The target was inorganic polyphosphate/ATP-NAD kinase from Pasteurellaceae.

Target sequence: MKKLDIAPFENAFISLGNTLEKLADEQWFNAQEEIVQDTLIAGTIQKFEFVYELSIKMLKRQLKAMADFEDEIDQSDFRDVLRLSVKAGLINDIESWIKYRQMRNITSHTYDQSKAQQIYENIQNFLISAKFLVEKLKALQK

Starting minibinder sequence: MSESKSREELRDEFYELASELADRIIANGPTPEAIELAEAMMAFLVNGELPDGLAERMREFLQ

Here is the predicted structure of the unmutated complex.
């Protein structure tokens, strides 16, 4: 009964991926009015934020399920959580996930168009990292 | 109304609505009403200008 329910996380990941795939149709996207492009980017960034928050939640929950002492995870700071996650094989590297946190922190303040565009350009890397995590979590729950 | 929601909570709500509006535009195209709502929503996200009833209009459109 210590299995994690990853369905909300996987569903959020799929939604982000589907949106990015639709927007990758550059002919269609570049044909849209600027307000539509801005809306699509804002919506994609929100999906990124949601998947990111769920990723961190899933990392902590899985590490607790593997830990001898759950309190260690609750008292671990962000970088310790990432280090333990690499050790457990849940993520490939710490530096990418530090960058994703920086991206998340930028979006949690006033919306800035140029920063939103920079974040959007990097969301594909996050999607690859999140896919790896989804697959590892699914394998562990079998 | 809207008394108890912080500005941060309201911004988070509109970001969620932006995600749903983006999905609707992808599915159905950028109809005139979707564009009008997008303009009002982006004005709020960028400038903090909240037209009366915008959230309610967006929820009705997205139903």
């Amino acid at each position: 009964m210590k299995k994690l329910d990853i369905a909300p996380f996987e569903n959020a990941f799929i939604s982000l991926g589907n949106t990015l795939e639709k927007l990758a149709d550059e002919q269609w996207f570049n044909a849209q009015e600027e307000i539509v492009q801005d809306t699509l980017i804002a919506g994609t960034i929100q999906k990124f934020e949601f998947v990111y928050e769920l990723s961190i939640k899933m990392l902590k929950r899985q590490l607790k399920a593997m830990a001898d002492f759950e309190d260690e995870i609750d008292q671990s700071d962000f970088r310790d959580v990432l280090r333990l996650s690499v050790k457990a094989g849940l993520i490939n590297d710490i530096e990418s996930w530090i960058k994703y946190r920086q991206m998340r922190n930028i979006t949690s303040h006033t919306y800035d168009q140029s920063k939103a565009q920079q974040i959007y350009e990097n969301i594909q890397n996050f999607l690859i990292s999140a896919k790896f995590l989804v697959e590892k979590l699914k394998a562990l729950q079998k | 109304m809207s008394e108890s929601k912080s500005r941060e909570e309201l911004r988070d709500e509109f970001y969620e609505l932006a995600s749903e509006l983006a999905d609707r535009i992808i599915a159905n195209g950028p109809t005139p009403e979707a564009i009008e709502l997008a303009e009002a929503m982006m004005a709020f996200l960028v400038n903090g200008e909240l037209p009366d009833g915008l959230a309610e209009r967006m929820r009705e459109f997205l139903q």

All structures and shifts in binding described here were computed, not measured.

The first mutant combined the binder changes Ser19Tyr and Met42Leu, and its predicted affinity fell far below that of the starting design, which remained the incumbent. Tyr19, on helix 1, kept serine's contact with target Gln46 and added target Lys47. On helix 2, Leu42 still met target Ile35 and Asp38 but lost target Tyr111, perhaps because leucine has less reach than methionine.

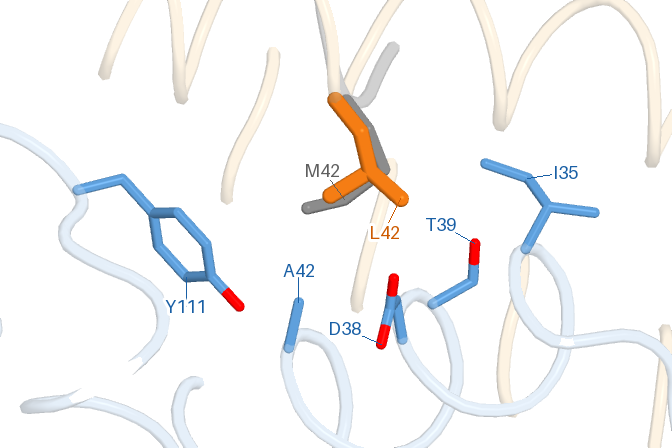
Met42Leu beside target Ile35, Asp38 and Tyr111, with the old side chain gray, the new one orange and target residues blue. Throughout, dashed lines are the polar contacts of just the one model drawn; some don't hold up in repeat predictions, and the text doesn't count them.

Arg11Lys with Ala18Glu, both on helix 1, was predicted to weaken binding greatly. Arg11 had hydrogen-bonded to the backbone of target Thr107 and His109, whereas lysine, lacking arginine's broad hydrogen-bonding group, only grazed target Ser108. Glu18 pressed against target Ala42 and Gln46, and binder Tyr15, Ser19 and Met41 lost contacts, suggesting that the larger side chain crowded the interface.

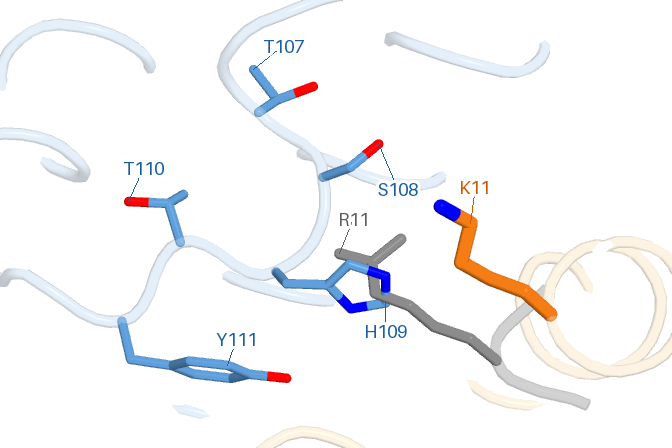
Arg11Lys near target Thr107, Ser108 and His109.

Asp23Phe and Glu39Tyr together were computed to be strongly unfavorable. Replacing Asp23 on helix 1 removed a salt bridge to target Lys47, which the uncharged ring scarcely reached. Tyr39 on helix 2 lay against target Ile35 as glutamate had, so the lost charge pair was the likelier cause.

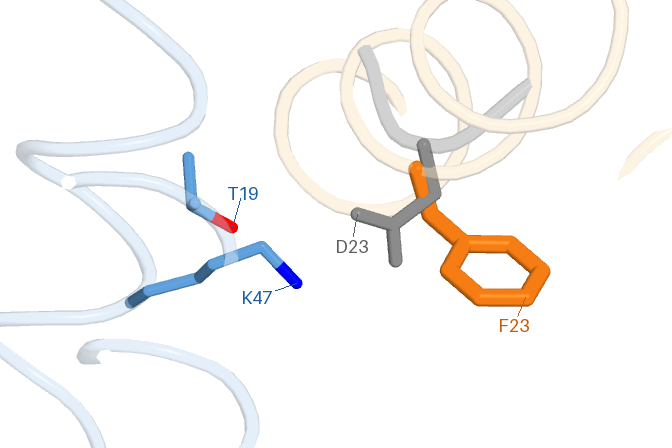
Asp23Phe near target Lys47 and Thr19.

With Ala38Leu and Met41Phe on helix 2, predicted affinity dropped steeply. Both original residues had rested on target Thr39, but Leu38 met target Ile35 instead and Phe41 found no stable partner. Despite gains elsewhere, binder Met42 and Leu45 left target Tyr111, as though the added bulk had displaced the helix.

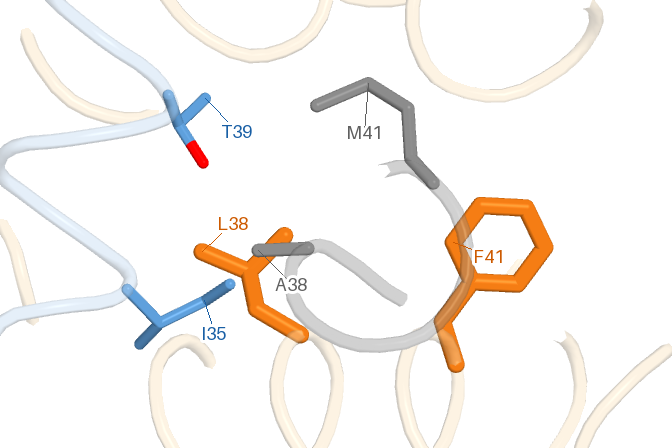
Ala38Leu and Met41Phe near target Ile35 and Thr39.

Tyr15Arg with Glu39Arg was predicted to strengthen binding, and this mutant became the incumbent. On helix 1, Arg15 gave up tyrosine's packing against target Ala42 and Tyr111, kept target Gln46, and hydrogen-bonded to the backbone of target Thr107 and Ser108. Arg39 stayed against target Ile35, while its reversed charge allowed a salt bridge to target Glu33. Either new polar interaction could have contributed.

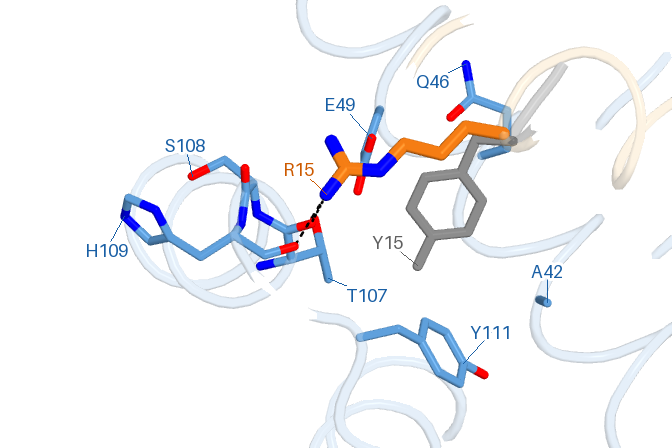
Tyr15Arg among target Gln46, Thr107, Ser108 and Tyr111.

Predicted affinity rose when Arg11Tyr and Val46Arg were added, and both were carried into a new incumbent. Arg11 had by then only brushed target His109, whereas tyrosine lay against target Ser108 and His109 and hydrogen-bonded to the backbone of target Thr110. On helix 2, Arg46 traded valine's contact with target Tyr111 for a salt bridge to target Asp38 and a hydrogen bond to target Gln113. Both side chains appeared to suit these polar surroundings.

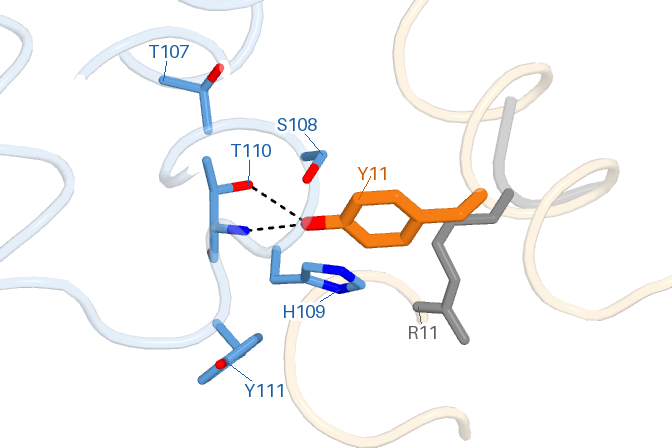
Arg11Tyr beside target Ser108, His109 and Thr110.

Ile35Val with Ala38Ser, both on helix 2, was predicted to be neutral, and the incumbent stayed. The shorter Val35 loosened isoleucine's contact with target Val36. Ser38 remained against target Thr39 and added a hydrogen bond to it, so a small polar residue seemed to fit there.

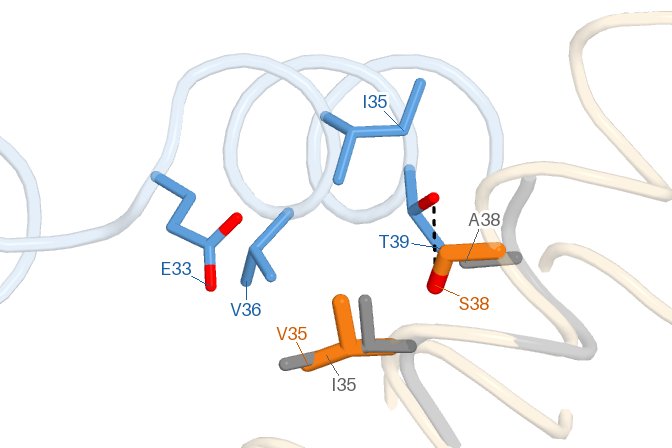
Ala38Ser and Ile35Val near target Thr39 and Val36.

The pairing of Met41Tyr and Arg46Tyr was predicted to be highly deleterious. Tyr41 left target Thr39 and only skimmed target Ala42 and Gln46. Tyr46 hydrogen-bonded to target Asp38 and met target Tyr111, but arginine's salt bridge and its bond to target Gln113 were gone. A neutral hydrogen bond may have been a poor substitute for the charge pair, though the ring at 41 could also have been responsible.

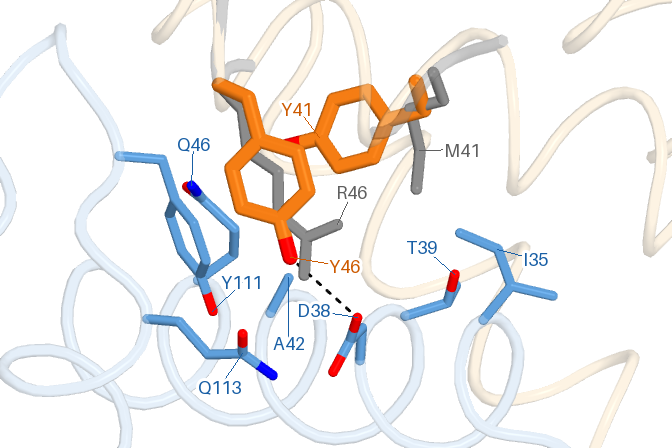
Arg46Tyr and Met41Tyr near target Asp38, Thr39, Tyr111 and Gln113.

Ile35Val with Leu50Tyr left predicted affinity about level and was not kept. Val35 again touched target Val36 only lightly, and binder position 50, in a loop, made no lasting target contact with either side chain. Close packing at binder position 35 therefore looked dispensable.

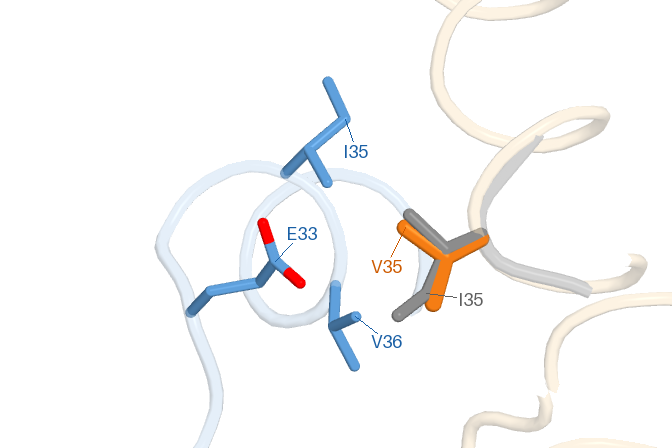
Ile35Val near target Glu33, Ile35 and Val36.

Ser19His and Met41Ile made no appreciable difference to computed binding, so the incumbent stood. His19 lay against target Gln46 and Lys47, as serine did in the incumbent. Ile41 lost target Thr39, while binder Arg15 gained a hydrogen bond to target Gln46. Either methionine's contact mattered little or gains elsewhere offset it.

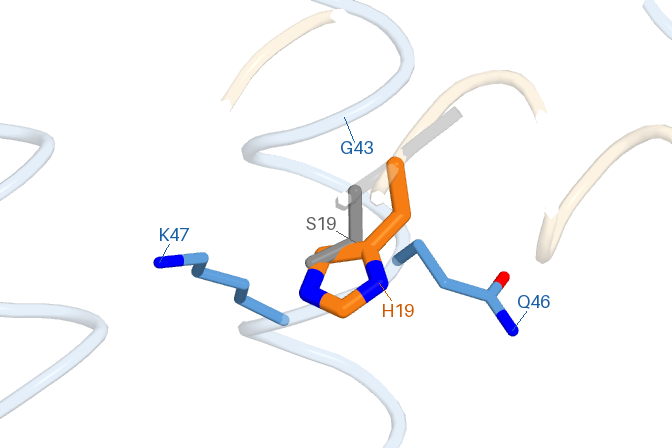
Ser19His beside target Gln46 and Lys47.

Ser19Asp with Met41Trp was computed to be unfavorable. Although aspartate might have paired with target Lys47, it barely reached that residue or target Gln46. Trp41 left target Thr39, and binder Ala18, Leu21 and Ala22 lost contacts while the start of helix 1 gained some, suggesting that the binder had tilted.

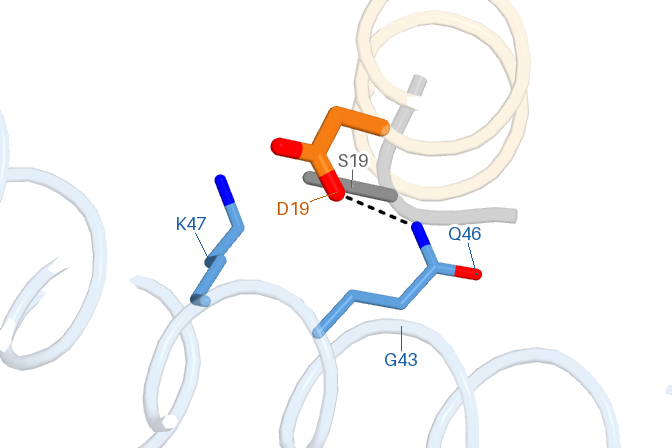
Ser19Asp near target Gly43, Gln46 and Lys47.

Arg15Trp and Ile25Thr, both on helix 1, were together predicted to be neutral and were not adopted. In the incumbent, Arg15 formed a salt bridge with target Glu49 but sat close to the like charge of target Arg104. Tryptophan exchanged both for packing against target Ala42, Ile45 and Tyr111 and a hydrogen bond to the backbone of target His109. That may have offset Thr25, which lost isoleucine's hydrophobic contact with target Leu40 and nearly left target Val36.

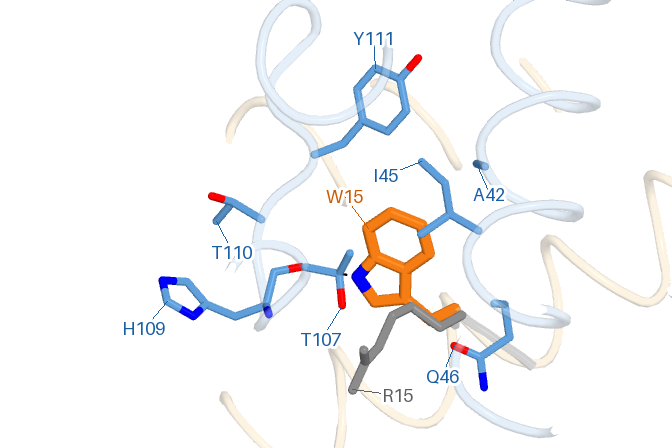
Arg15Trp among target Ala42, Ile45, His109 and Tyr111.

Predicted affinity fell sharply with Ser19Lys and Ala22Leu. Lys19 kept serine's partners but brought a positive charge beside target Lys47. Leu22, also on helix 1, reached beyond target Leu40 to target Thr19, Gly43 and Thr44, while binder Ile26 came away from target Leu40. Charge repulsion or crowding could each have outweighed the added packing.

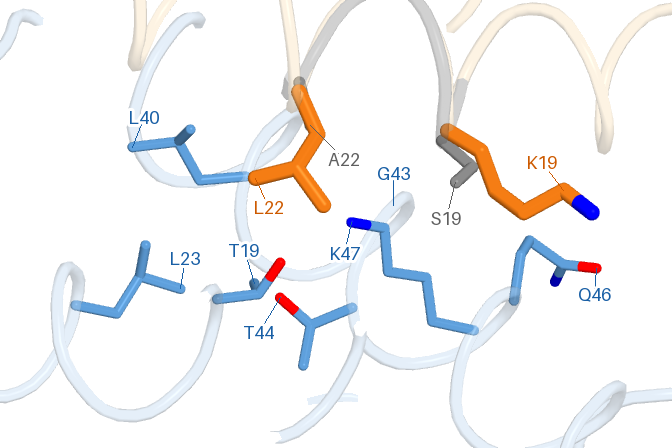
Ala22Leu and Ser19Lys near target Leu40, Gly43, Thr44 and Lys47.

Tyr11Asp with Met42Ser was predicted to weaken binding severely. Asp11 retained none of tyrosine's contacts with target Ser108, His109 and Thr110. Ser42 only grazed target Ile35, where methionine had spanned target Ile35, Asp38 and Ala42. Both replacements were probably too short, and binder Arg15 also lost its salt bridge to target Glu49.

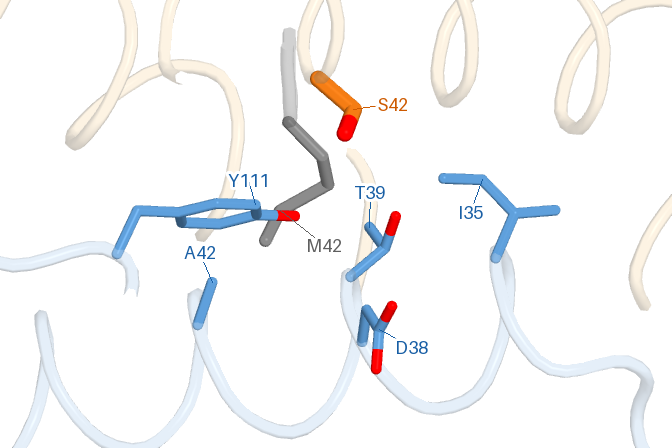
Met42Ser near target Ile35, Asp38 and Ala42.

The mutant carrying Pro30Leu and Met42Trp was computed to be very unfavorable. Leu30, in the loop between the helices, still met target Val36 but lacked proline's rigidity. Trp42 added target Tyr111 and a hydrogen bond to target Thr39. However, binder Arg39 lost its salt bridge and binder Arg46 its packing against target Asp38, so the large ring may have fitted at its neighbors' expense.

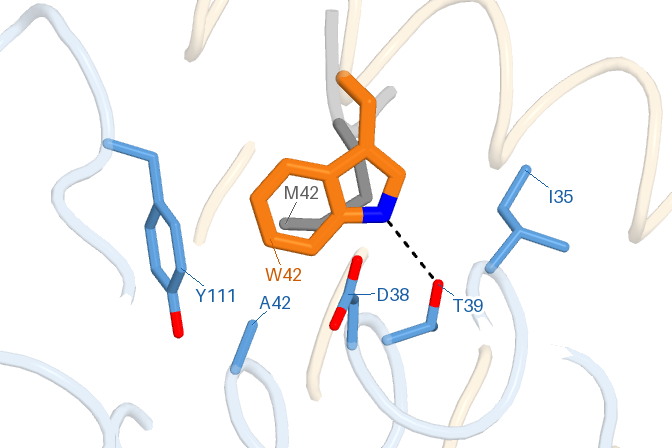
Met42Trp among target Ile35, Asp38, Thr39 and Tyr111.

Tyr11Ala with Ile35Val lowered predicted affinity. Alanine lost tyrosine's packing and its hydrogen bond to the backbone of target Thr110, while Val35 again sat loosely by target Val36. Because Ile35Val had appeared in mutants predicted to be neutral, the missing tyrosine was the probable cause.

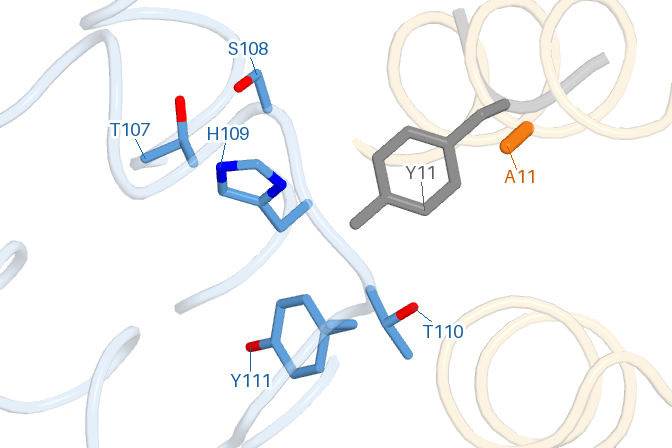
Tyr11Ala near target Ser108, His109 and Thr110.

Ala38Tyr and Met42Trp were jointly predicted to be strongly deleterious. Tyr38 met target Ile35 and Val36 instead of target Thr39, and Trp42 again spread onto target Thr39 and Tyr111. Binder Tyr11, Met41 and Arg46 all lost packing, consistent with bulky rings a helical turn apart shifting the binder.

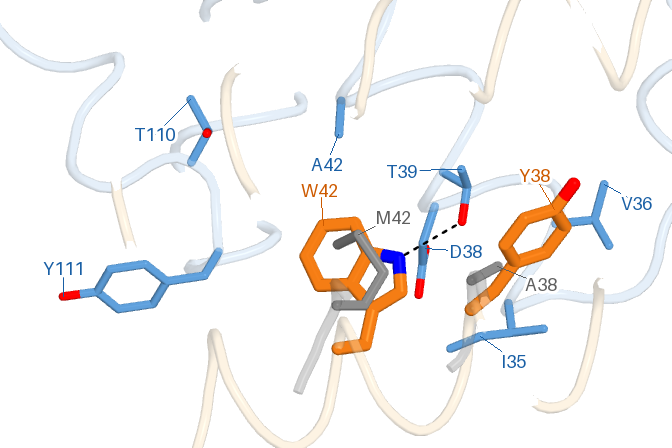
Met42Trp and Ala38Tyr near target Ile35, Val36, Thr39 and Tyr111.

Ser19Trp with Ala38Trp caused a large fall in predicted affinity. The complex could not be modelled reliably, so no new contacts could be interpreted. The small original residues had lain against target Gln46, Lys47 and Thr39, where there may have been too little room for tryptophan.

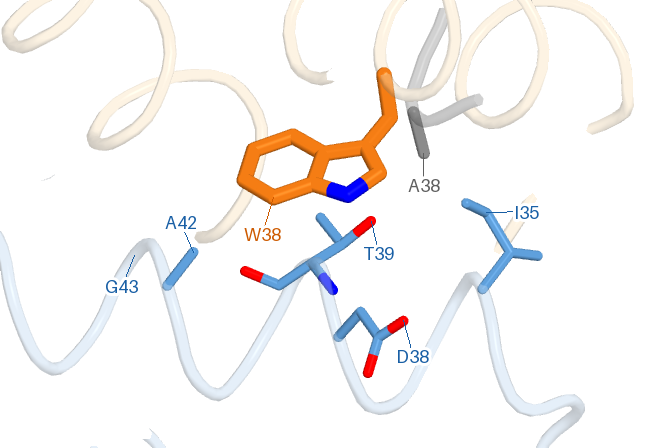
Ala38Trp near target Ile35, Thr39 and Ala42.

Ile26Lys with Met42Phe was predicted to weaken binding substantially. Lys26, on helix 1, kept isoleucine's contacts and hydrogen-bonded to target Thr19, but placed a charge beside target Lys22 and the hydrophobic target Leu40. Phe42 exchanged target Ala42 for target Thr39 and Tyr111, while binder Ala18, Ile25 and Ala38 lost contacts. Either the misplaced charge or the rigid ring could have been responsible.

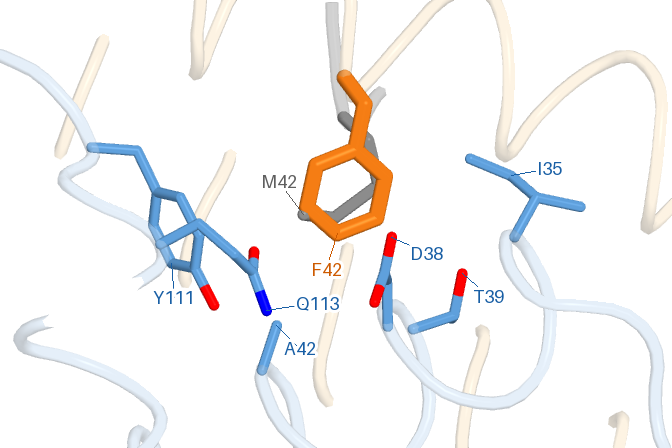
Met42Phe among target Ile35, Asp38, Thr39 and Tyr111.

The best design was the incumbent carrying Arg11Tyr, Tyr15Arg, Glu39Arg and Val46Arg. Its interface was modelled with confidence, and its predicted affinity was far above that of the starting design.

Final sequence: MSESKSREELYDEFRELASELADRIIANGPTPEAIELARAMMAFLRNGELPDGLAERMREFLQ

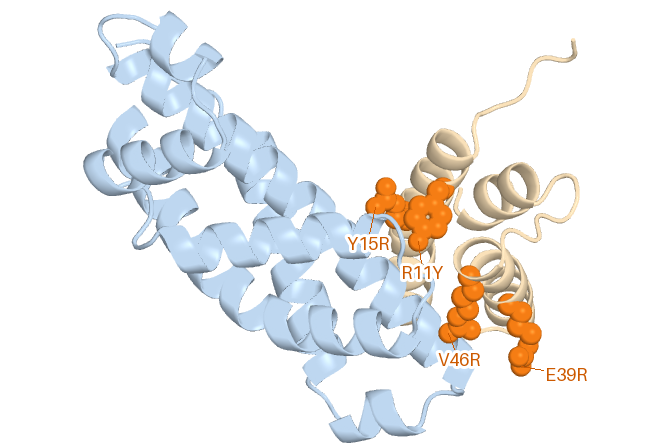
The final complex, with the target pale blue, the binder pale orange and the side chains that differ from the start as orange spheres.

The predictions favored a closely fitted center flanked by long side chains making polar contacts. On the binder, that meant tyrosine at 11 against target Ser108 to Thr110, arginines at 39 and 46 for target Glu33 and Asp38, and aspartate at 23 for target Lys47. Position 15 suited arginine near target Glu49, with tryptophan a possible alternative. In the center, the predictions favored small binder residues at 18, 22 and 38, hydrophobic ones at 21, 25 and 26 against target Thr39, Val36 and Leu40, and flexible methionine at 42, where every replacement came with a large predicted loss.

Binder Val35, Ser38, His19 and Ile41 appeared tolerable. The predictions argued against short side chains at 11, charges or the larger aromatics at 19, aromatics at 41, and bulk at 22, 38 or 42, where new contacts repeatedly came with losses nearby. Since all changes were made in pairs, these single-position preferences remained inferences.